Binder edits against a Holophagaceae replication protein

The target was a replication protein from Holophagaceae, or possibly one domain of it. Its site was mostly helical, with exposed hydrophobic side chains among charged and polar ones. A 75-residue minibinder faced it with three strands and their adjoining loops. All structures and binding outcomes here were computed, not measured.

Target sequence: MNVKQQYARGKKMQAKNLKLREKLWADVPDEELWLRLKQKGFTTIPRTMPIIVNIIDALTKNAAAGYTYFCLWCRSFDAQVIDIPHPADLAAESGFSGERAVSTWRQRMKALKEHGFIMCEEGTHDYQYVLLLNPHKVIQRKEGEVPKKLFAQLLNRAFDVGARDMTEEEPASEATGGSKD

Starting binder: LKLNYDYENLTDAQEAILKAHGLEVQWFPTEDGLAKRAVVLVDEKKESEEQKEILDQIVQWLKDNNKQYIIYRMR

Structure prediction before any mutation:
Amino acid sequence: MNVKQQYARGKKMQAKNLKLREKLWADVPDEELWLRLKQKGFTTIPRTMPIIVNIIDALTKNAAAGYTYFCLWCRSFDAQVIDIPHPADLAAESGFSGERAVSTWRQRMKALKEHGFIMCEEGTHDYQYVLLLNPHKVIQRKEGEVPKKLFAQLLNRAFDVGARDMTEEEPASEATGGSKD
Amino acid sequence: LKLNYDYENLTDAQEAILKAHGLEVQWFPTEDGLAKRAVVLVDEKKESEEQKEILDQIVQWLKDNNKQYIIYRMR
């Protein structure tokens, strides 16, 4: 799927959803909605993120780091770099509490780093500067470790949302089957 | 080798035969929920003439039955 087809697919889905909203909830005012074009504090995440979280949990086992990874994305905004001067804030956001909240958070960050989902540089602490790597490419490099059902689920969702970074685009004249070969 | 399987409704025994040749077929709904899509996983470490023949049969069956599909070659 090329860039033009990807854009057109997104516009078709938007138009369909707007028609559905008008049909079902015509009387709901915009003030009741969080609308990206009217509100601040948004960021972008891959639409595959729920499956990515499940895969990260499967890879990180007892150090289930999927939600911690999601929390990092919620703090990112373009450039995919995060500055974390106060680990306790991220530990609390990640759902950890008590005396061991920060140490638990550090265990999750270590797991994410070891599995290649993030890169870190030391500042006032070990995980102050964080770079978010492309999770689709990380998971693809780990395809032998990922449960096959979860991996196939990710491929299916990535195809549906037009995320082509897990699959190669083929020359149009040579790839005329249902989906790619 | 010809298998004549219904790849949307594989038995456990049929799945085991495919897996022995490095092949898996997983089914998911499409985004609109009106159809199903096959995700065909191909283990290239088990590449063989039989794997190629079975994969061609799977793809032909998917085409003949108007199924959407993705083929992914695992290294």
């Amino acid at each position: 799927m090329n860039v033009k087809q990807q854009y057109a697919r997104g516009k078709k889905m938007q138009a369909k959803n707007l028609k559905l909203r008008e049909k079902l909830w015509a009387d709901v005012p915009d003030e009741e909605l969080w609308l990206r074009l009217k509100q601040k504090g948004f960021t972008t995440i891959p639409r595959t993120m729920p499956i990515i979280v499940n895969i990260i949990d499967a890879l990180t086992k007892n150090a289930a780091a999927g939600y911690t990874y999601f929390c990092l994305w919620c703090r990112s905004f373009d450039a995919q770099v995060i500055d974390i001067p106060h680990p306790a804030d991220l530990a609390a956001e990640s759902g950890f509490s008590g005396e061991r909240a920060v140490s638990t958070w550090r265990q999750r960050m270590k797991a994410l780093k070891e599995h290649g989902f993030i890169m870190c540089e030391e500042g006032t602490h070990d995980y102050q500067y964080v770079l978010l790597l492309n999770p689709h490419k990380v998971i693809q490099r780990k395809e032998g470790e990922v449960p096959k059902k979860l991996f196939a689920q990710l491929l299916n969702r990535a195809f549906d949302v037009g995320a082509r970074d897990m699959t190669e685009e083929e020359p149009a004249s040579e790839a005329t089957g249902g989906s790619k070969d | 080798l010809k298998l004549n399987y219904d790849y949307e409704n594989l038995t456990d025994a049929q799945e085991a035969i495919l897996k022995a040749h490095g092949l898996e077929v997983q089914w998911f709904p499409t985004e609109d929920g009106l159809a199903k899509r096959a995700v065909v996983l191909v283990d290239e470490k088990k590449e063989s003439e039989e794997q190629k023949e079975i994969l061609d049969q799977i793809v032909q069956w998917l085409k003949d039955n108007n199924k959407q599909y993705i083929i992914y070659r695992m290294r």

Variant 1. Binder Glu31 went to Lys and Val39 to Thr. In a loop, Glu31 had paired with target Arg47 and touched Asp160, while Val39, on strand 2, packed against target Ala152, Leu155 and Asn156. Compared with the start, the edits were predicted to reduce affinity greatly. No reliable binding arrangement emerged. Charge reversal near the arginine or added polarity in a packed spot could have been responsible.

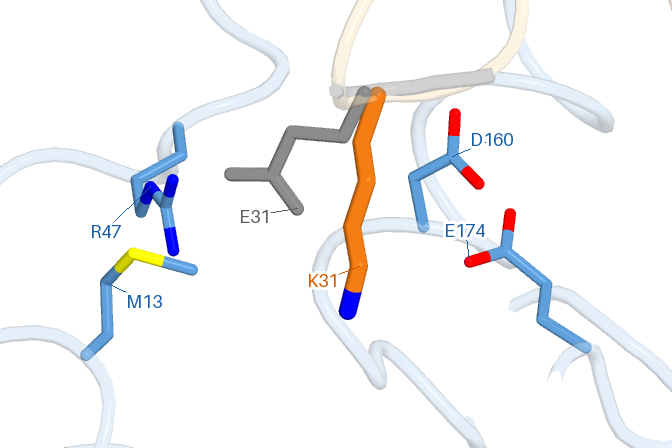
Glu31 to Lys near target Arg47 and Asp160, with the old side chain gray, the new one orange and target residues blue. Each close-up shows one of several predicted models, with close polar atoms joined by dashes; the text counts only contacts that most of the models share.

Variant 2. Binder Arg73 went to Ala and Arg75 to Thr. Arg73, on strand 3, had grazed target Glu143 and Asp181, and the terminal Arg75 had hydrogen-bonded to Glu143 through its backbone. The change hurt predicted binding badly. The model found no convincing placement, perhaps because positive charge near these acids had mattered.

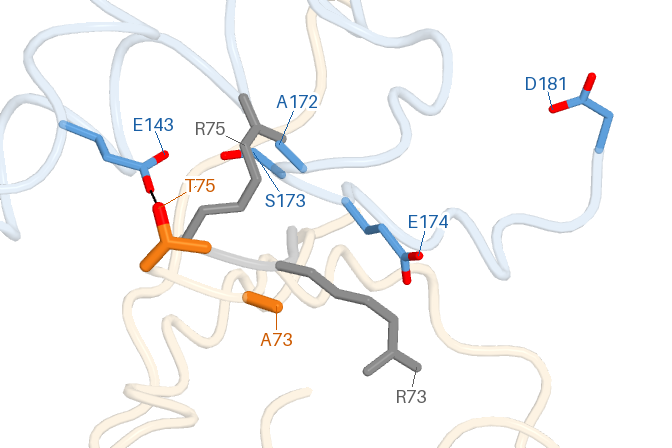
Arg73 to Ala and Arg75 to Thr near target Glu143 and Asp181.

Variant 3. On binder strand 3, Tyr69 went to Asp and Met74 to Lys. Tyr69 had packed on and hydrogen-bonded to target Gly178, and Met74 had rested on target Glu143. Computed binding got much worse. Again there was no dependable pose, so charges replacing these packing residues were only a plausible cause.

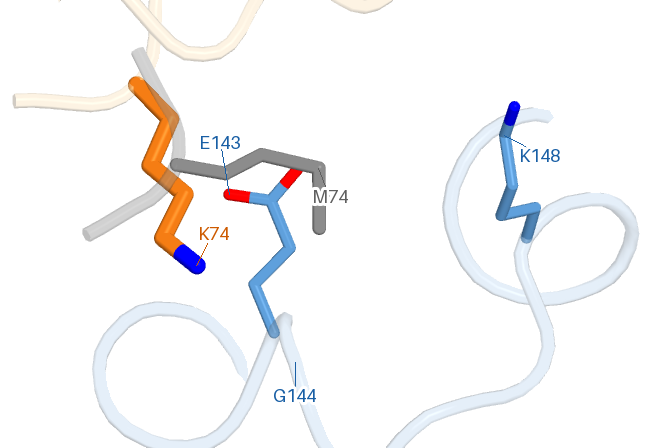
Met74 to Lys near target Glu143 and Lys148.

Variant 4. On binder strand 1, Gln26 and Phe28 both went to Thr. Both had touched target Ala152, and Phe28 also covered Gln153 and Asn156. The edits left a weaker predicted binder. Thr26 kept its contact, but Thr28 missed Ala152 and binder Val39 lost Asn156, suggesting that short side chains covered the helix poorly.

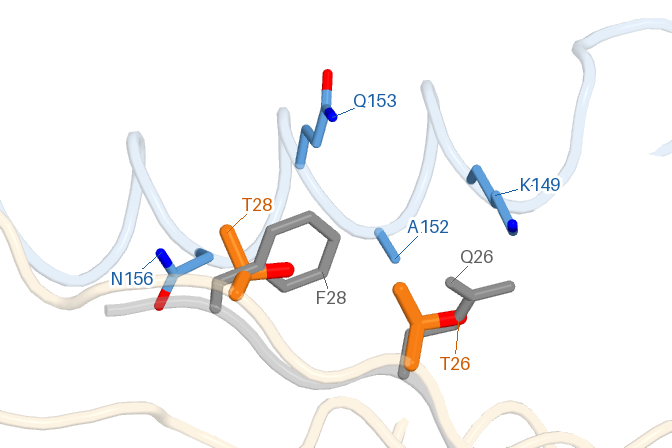
Gln26 to Thr and Phe28 to Thr beside target Ala152, Gln153 and Asn156.

Variant 5. Binder Gln26, which touched target Ala152, went to Tyr, and loop residue Leu34, which had no steady contact, went to Arg. With these edits, the binder was expected to bind far better. Tyr26 spanned target Lys148, Lys149 and Ala152, and binder Gln68 reached target Ala175, while Arg34 sat near the like-charged target Lys16. A ring lying on the lysines' hydrocarbon stems was the likelier benefit, though neither edit was tested alone. Both were carried forward as the best design so far.

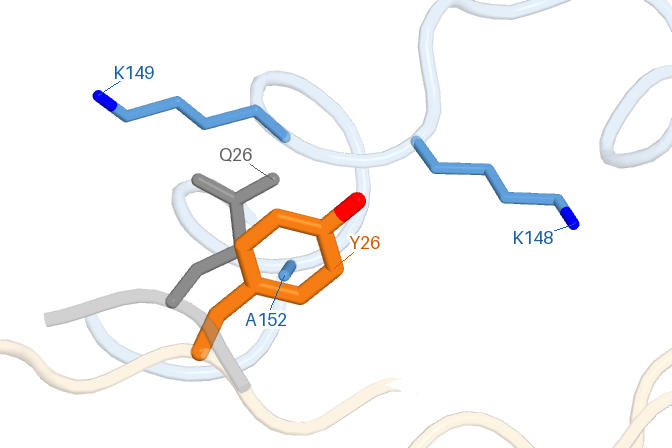
Gln26 to Tyr beside target Lys148, Lys149 and Ala152.

Variant 6. On binder strand 1, Glu24 went to Gln and Tyr26 to Glu. Glu24 had formed a salt bridge with target Lys148, beside the patch under Tyr26. The pair weakened the modelled interaction. Gln24 still packed on Lys148 but lacked the bridge, and Glu26 touched only Ala152. Placing an acid near lysines apparently did not make up for these losses.

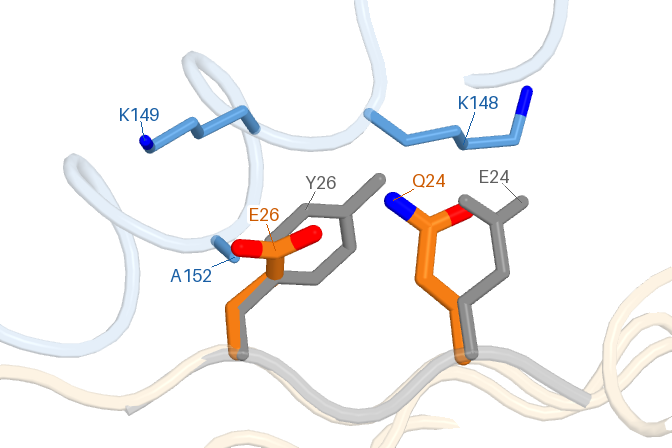
Glu24 to Gln and Tyr26 to Glu beside target Lys148, Lys149 and Ala152.

Variant 7. On binder strand 3, Ile70 went to Trp and Tyr72 to His. Ile70 had packed on target Phe159, while Tyr72 hydrogen-bonded to target Glu143 and packed on it, Phe151 and Leu155. Against the best design so far, affinity was predicted to fall sharply. Most contacts survived and Trp70 added target Thr167, but the binder shifted. The bulkier Trp or the smaller, more polar His may have spoiled the fit.

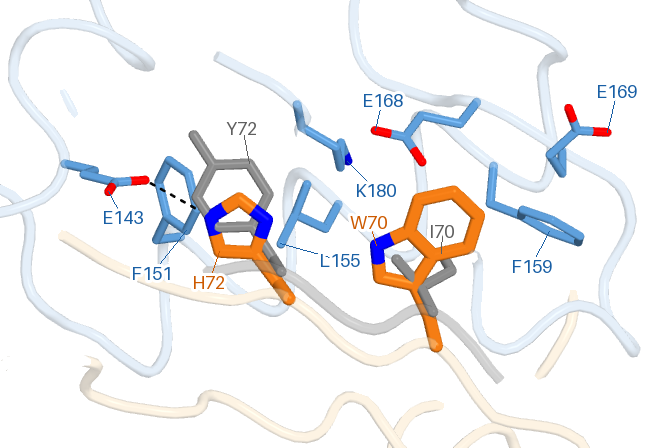
Ile70 to Trp and Tyr72 to His near target Glu143, Phe151, Leu155 and Phe159.

Variant 8. Binder Tyr69, now only brushing target Gly177, and Met74, lying on target Glu143, both went to Phe. The change was roughly neutral for predicted binding and was not kept. Phe69 packed on target Thr176 and Phe74 added Phe151, while binder Gln68 lost Ala175. Both positions seemed to tolerate nonpolar rings.

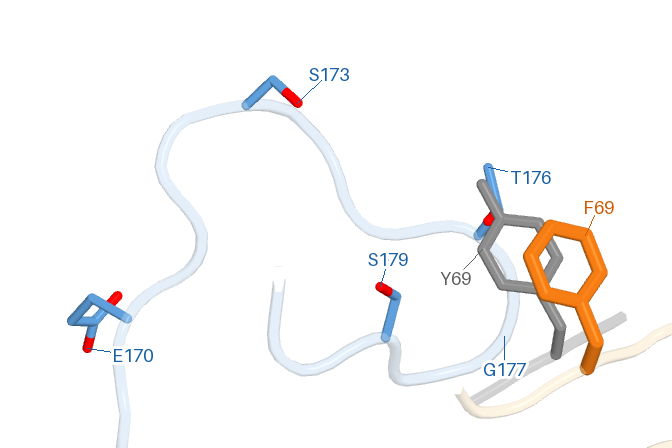
Tyr69 to Phe near target Thr176 and Gly177.

Variant 9. Binder Phe28, which covered target Ala152, Gln153 and Asn156, went to Gly, and Ile71, on strand 3 and hardly reaching target Gly178, went to Leu. Modelled binding became far worse. Gly28 only skimmed Asn156, and Leu71 had no lasting contact. Removing the ring probably uncovered the helix, and glycine may also have loosened the strand.

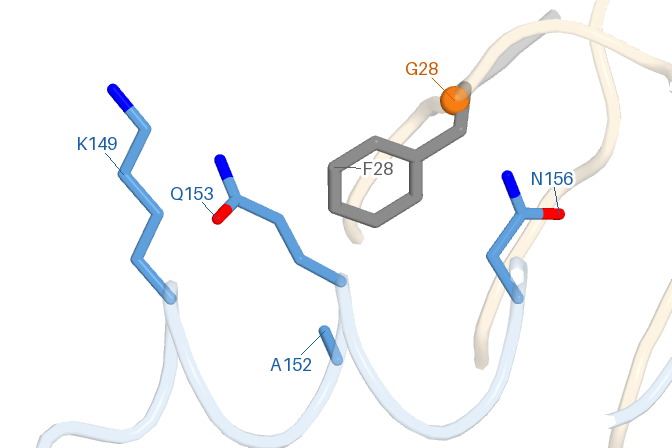
Phe28 to Gly beside target Ala152, Gln153 and Asn156.

Variant 10. In the binder's loops, Glu31 went to Gln and Gln68 to Met. Glu31 had contacted target Arg47 and Asp160, and Gln68 target Ala175. The edits left an about equally good predicted binder and were set aside. Gln31 lost the Arg47 salt bridge but kept its packing and backbone hydrogen bond with Asp160, while Met68 touched target Thr176. The bridge therefore looked dispensable.

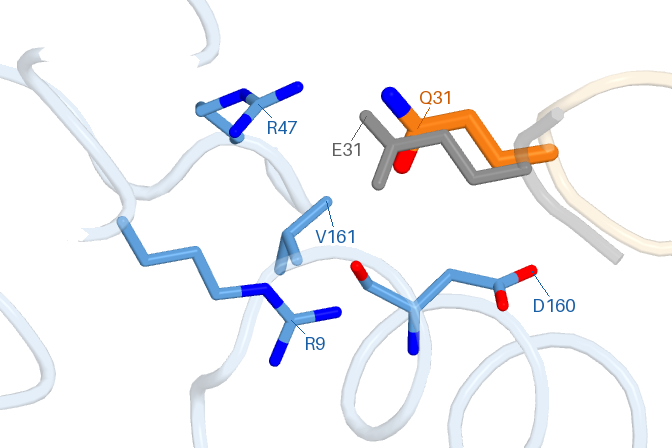
Glu31 to Gln near target Arg47 and Asp160.

Variant 11. Binder Phe28, over the target helix, went to Tyr, and Arg37 went to Leu. From strand 2, Arg37 had hydrogen-bonded to target Asn156, packed on Phe159 and formed a salt bridge with Asp160. This variant was expected to bind much worse. Tyr28 kept its packing and added a hydrogen bond to the backbone of target Gln153. Leu37 retained only Phe159, and binder Pro29 lost its backbone bond to Asn156, making the missing arginine the likelier cause.

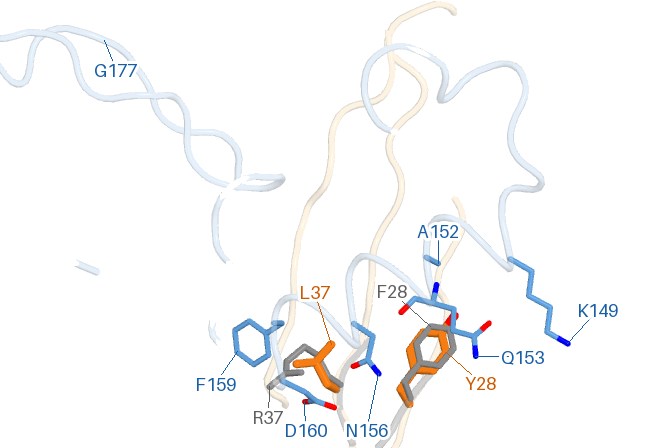
Phe28 to Tyr and Arg37 to Leu near target Gln153, Asn156, Phe159 and Asp160.

Variant 12. Binder Glu31, between target Arg47 and Asp160, went to Leu, and Gln68, on target Ala175, went to Glu. The pair strengthened the computed interaction. The binder shifted, with Leu31 packing on target Arg157 and Asp160 and keeping the backbone bond. Binder Met74 gained target Lys148, while Glu68 made no steady contact. Nonpolar packing without an acid beside Asp160 may have outweighed the lost salt bridge. Both edits were carried forward into the new best design so far.

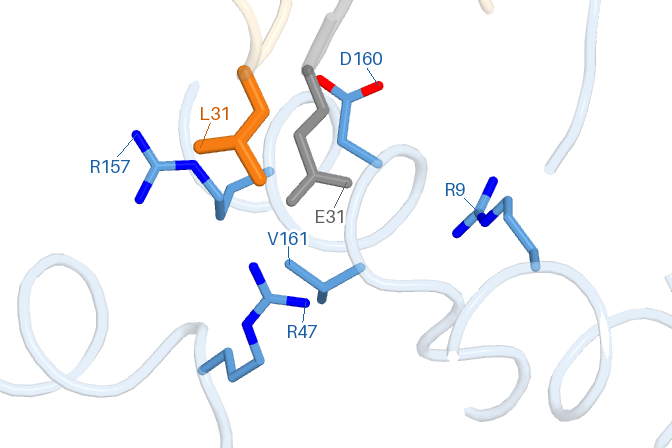
Glu31 to Leu near target Arg47, Arg157 and Asp160.

Variant 13. Binder Glu68, clear of the target, went to Tyr, and Tyr72, against target Glu143, Phe151 and Leu155, went to Lys. Relative to the best design so far, a large drop in affinity was predicted. Tyr68 stayed clear, and the binder shifted. Lys72 formed a salt bridge with Glu143 and still touched Phe151 and Leu155, but a flexible, charged chain probably suited that hydrophobic patch less than tyrosine.

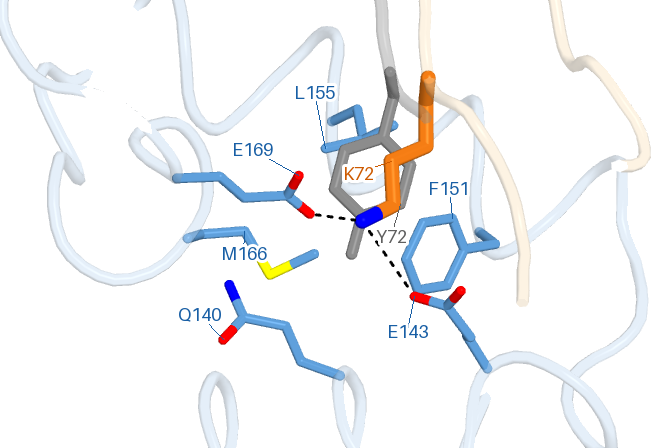
Tyr72 to Lys near target Glu143, Phe151 and Leu155.

Variant 14. Binder Tyr26 and Leu31 both went to Glu. Tyr26 had covered target Lys148, Lys149 and Ala152, and Leu31 target Arg157 and Asp160. The change did heavy damage to predicted binding. Glu26 lost Lys148. Glu31 regained target Arg47 but lost Arg157 and the backbone bond, and binder Pro29 lost its bond to target Asn156. Reduced packing and repulsion from Asp160 probably both contributed.

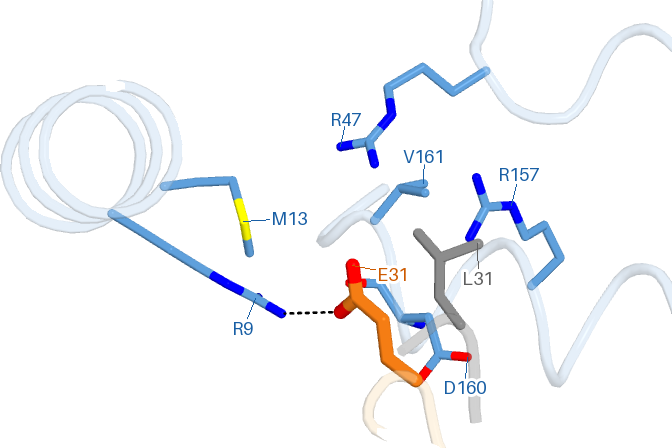
Leu31 to Glu near target Arg47, Arg157 and Asp160.

Variant 15. Binder Leu31, on target Arg157 and Asp160, went to Tyr, and Leu41, packing on target Lys148 from strand 2, went to Gln. Computed binding got far worse. Tyr31 kept those contacts and added target Val161, while Gln41 traded packing for a hydrogen bond to the Lys148 backbone. Lost nonpolar contact there may have mattered, but the contacts did not clearly explain so large a drop.

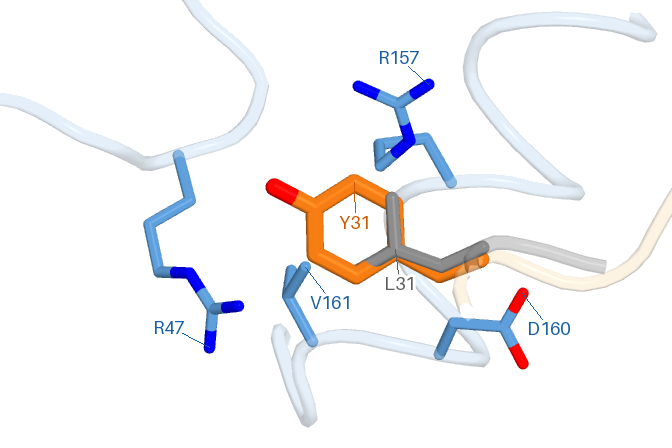
Leu31 to Tyr near target Arg157, Asp160 and Val161.

The best design overall was variant 12, predicted to bind far better than the start and with a confidently modelled interface. It carried Gln26 to Tyr, Glu31 to Leu, Leu34 to Arg and Gln68 to Glu.

Final binder: LKLNYDYENLTDAQEAILKAHGLEVYWFPTLDGRAKRAVVLVDEKKESEEQKEILDQIVQWLKDNNKEYIIYRMR

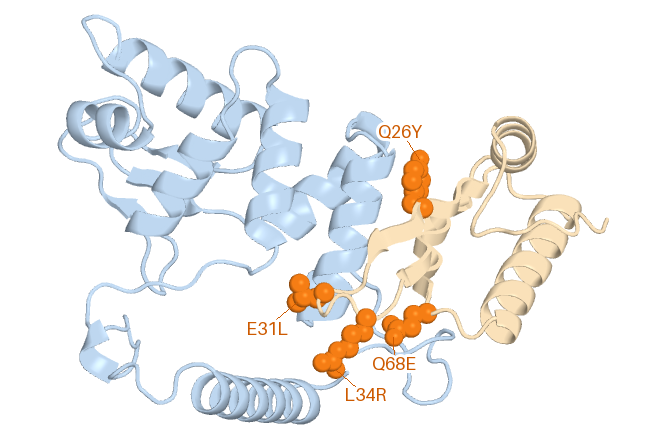
The whole final complex, with the target pale blue, the binder pale orange and side chains that differ from the start as orange spheres.

Because edits came in pairs, preferences at single positions remained inferences. The predictions favored broad coverage of the target helix from Lys148 to Asp160, with aromatic rings at binder positions 26 and 28, Leu at 31, and nonpolar side chains at 39, 41 and 70. They also favored well-placed polar groups on the binder: Glu24 against target Lys148, Arg37 against target Asn156 and Asp160, and Tyr72 bonding to target Glu143 while covering Phe151 and Leu155. Near that glutamate, they favored keeping binder Arg73 and Arg75, with Met or Phe at 74.

The predictions argued against shrinking binder position 28, putting an acid at 26, removing Arg37, or replacing packing residues with charged ones for the sake of a salt bridge. An added contact alone did not ensure better predicted binding.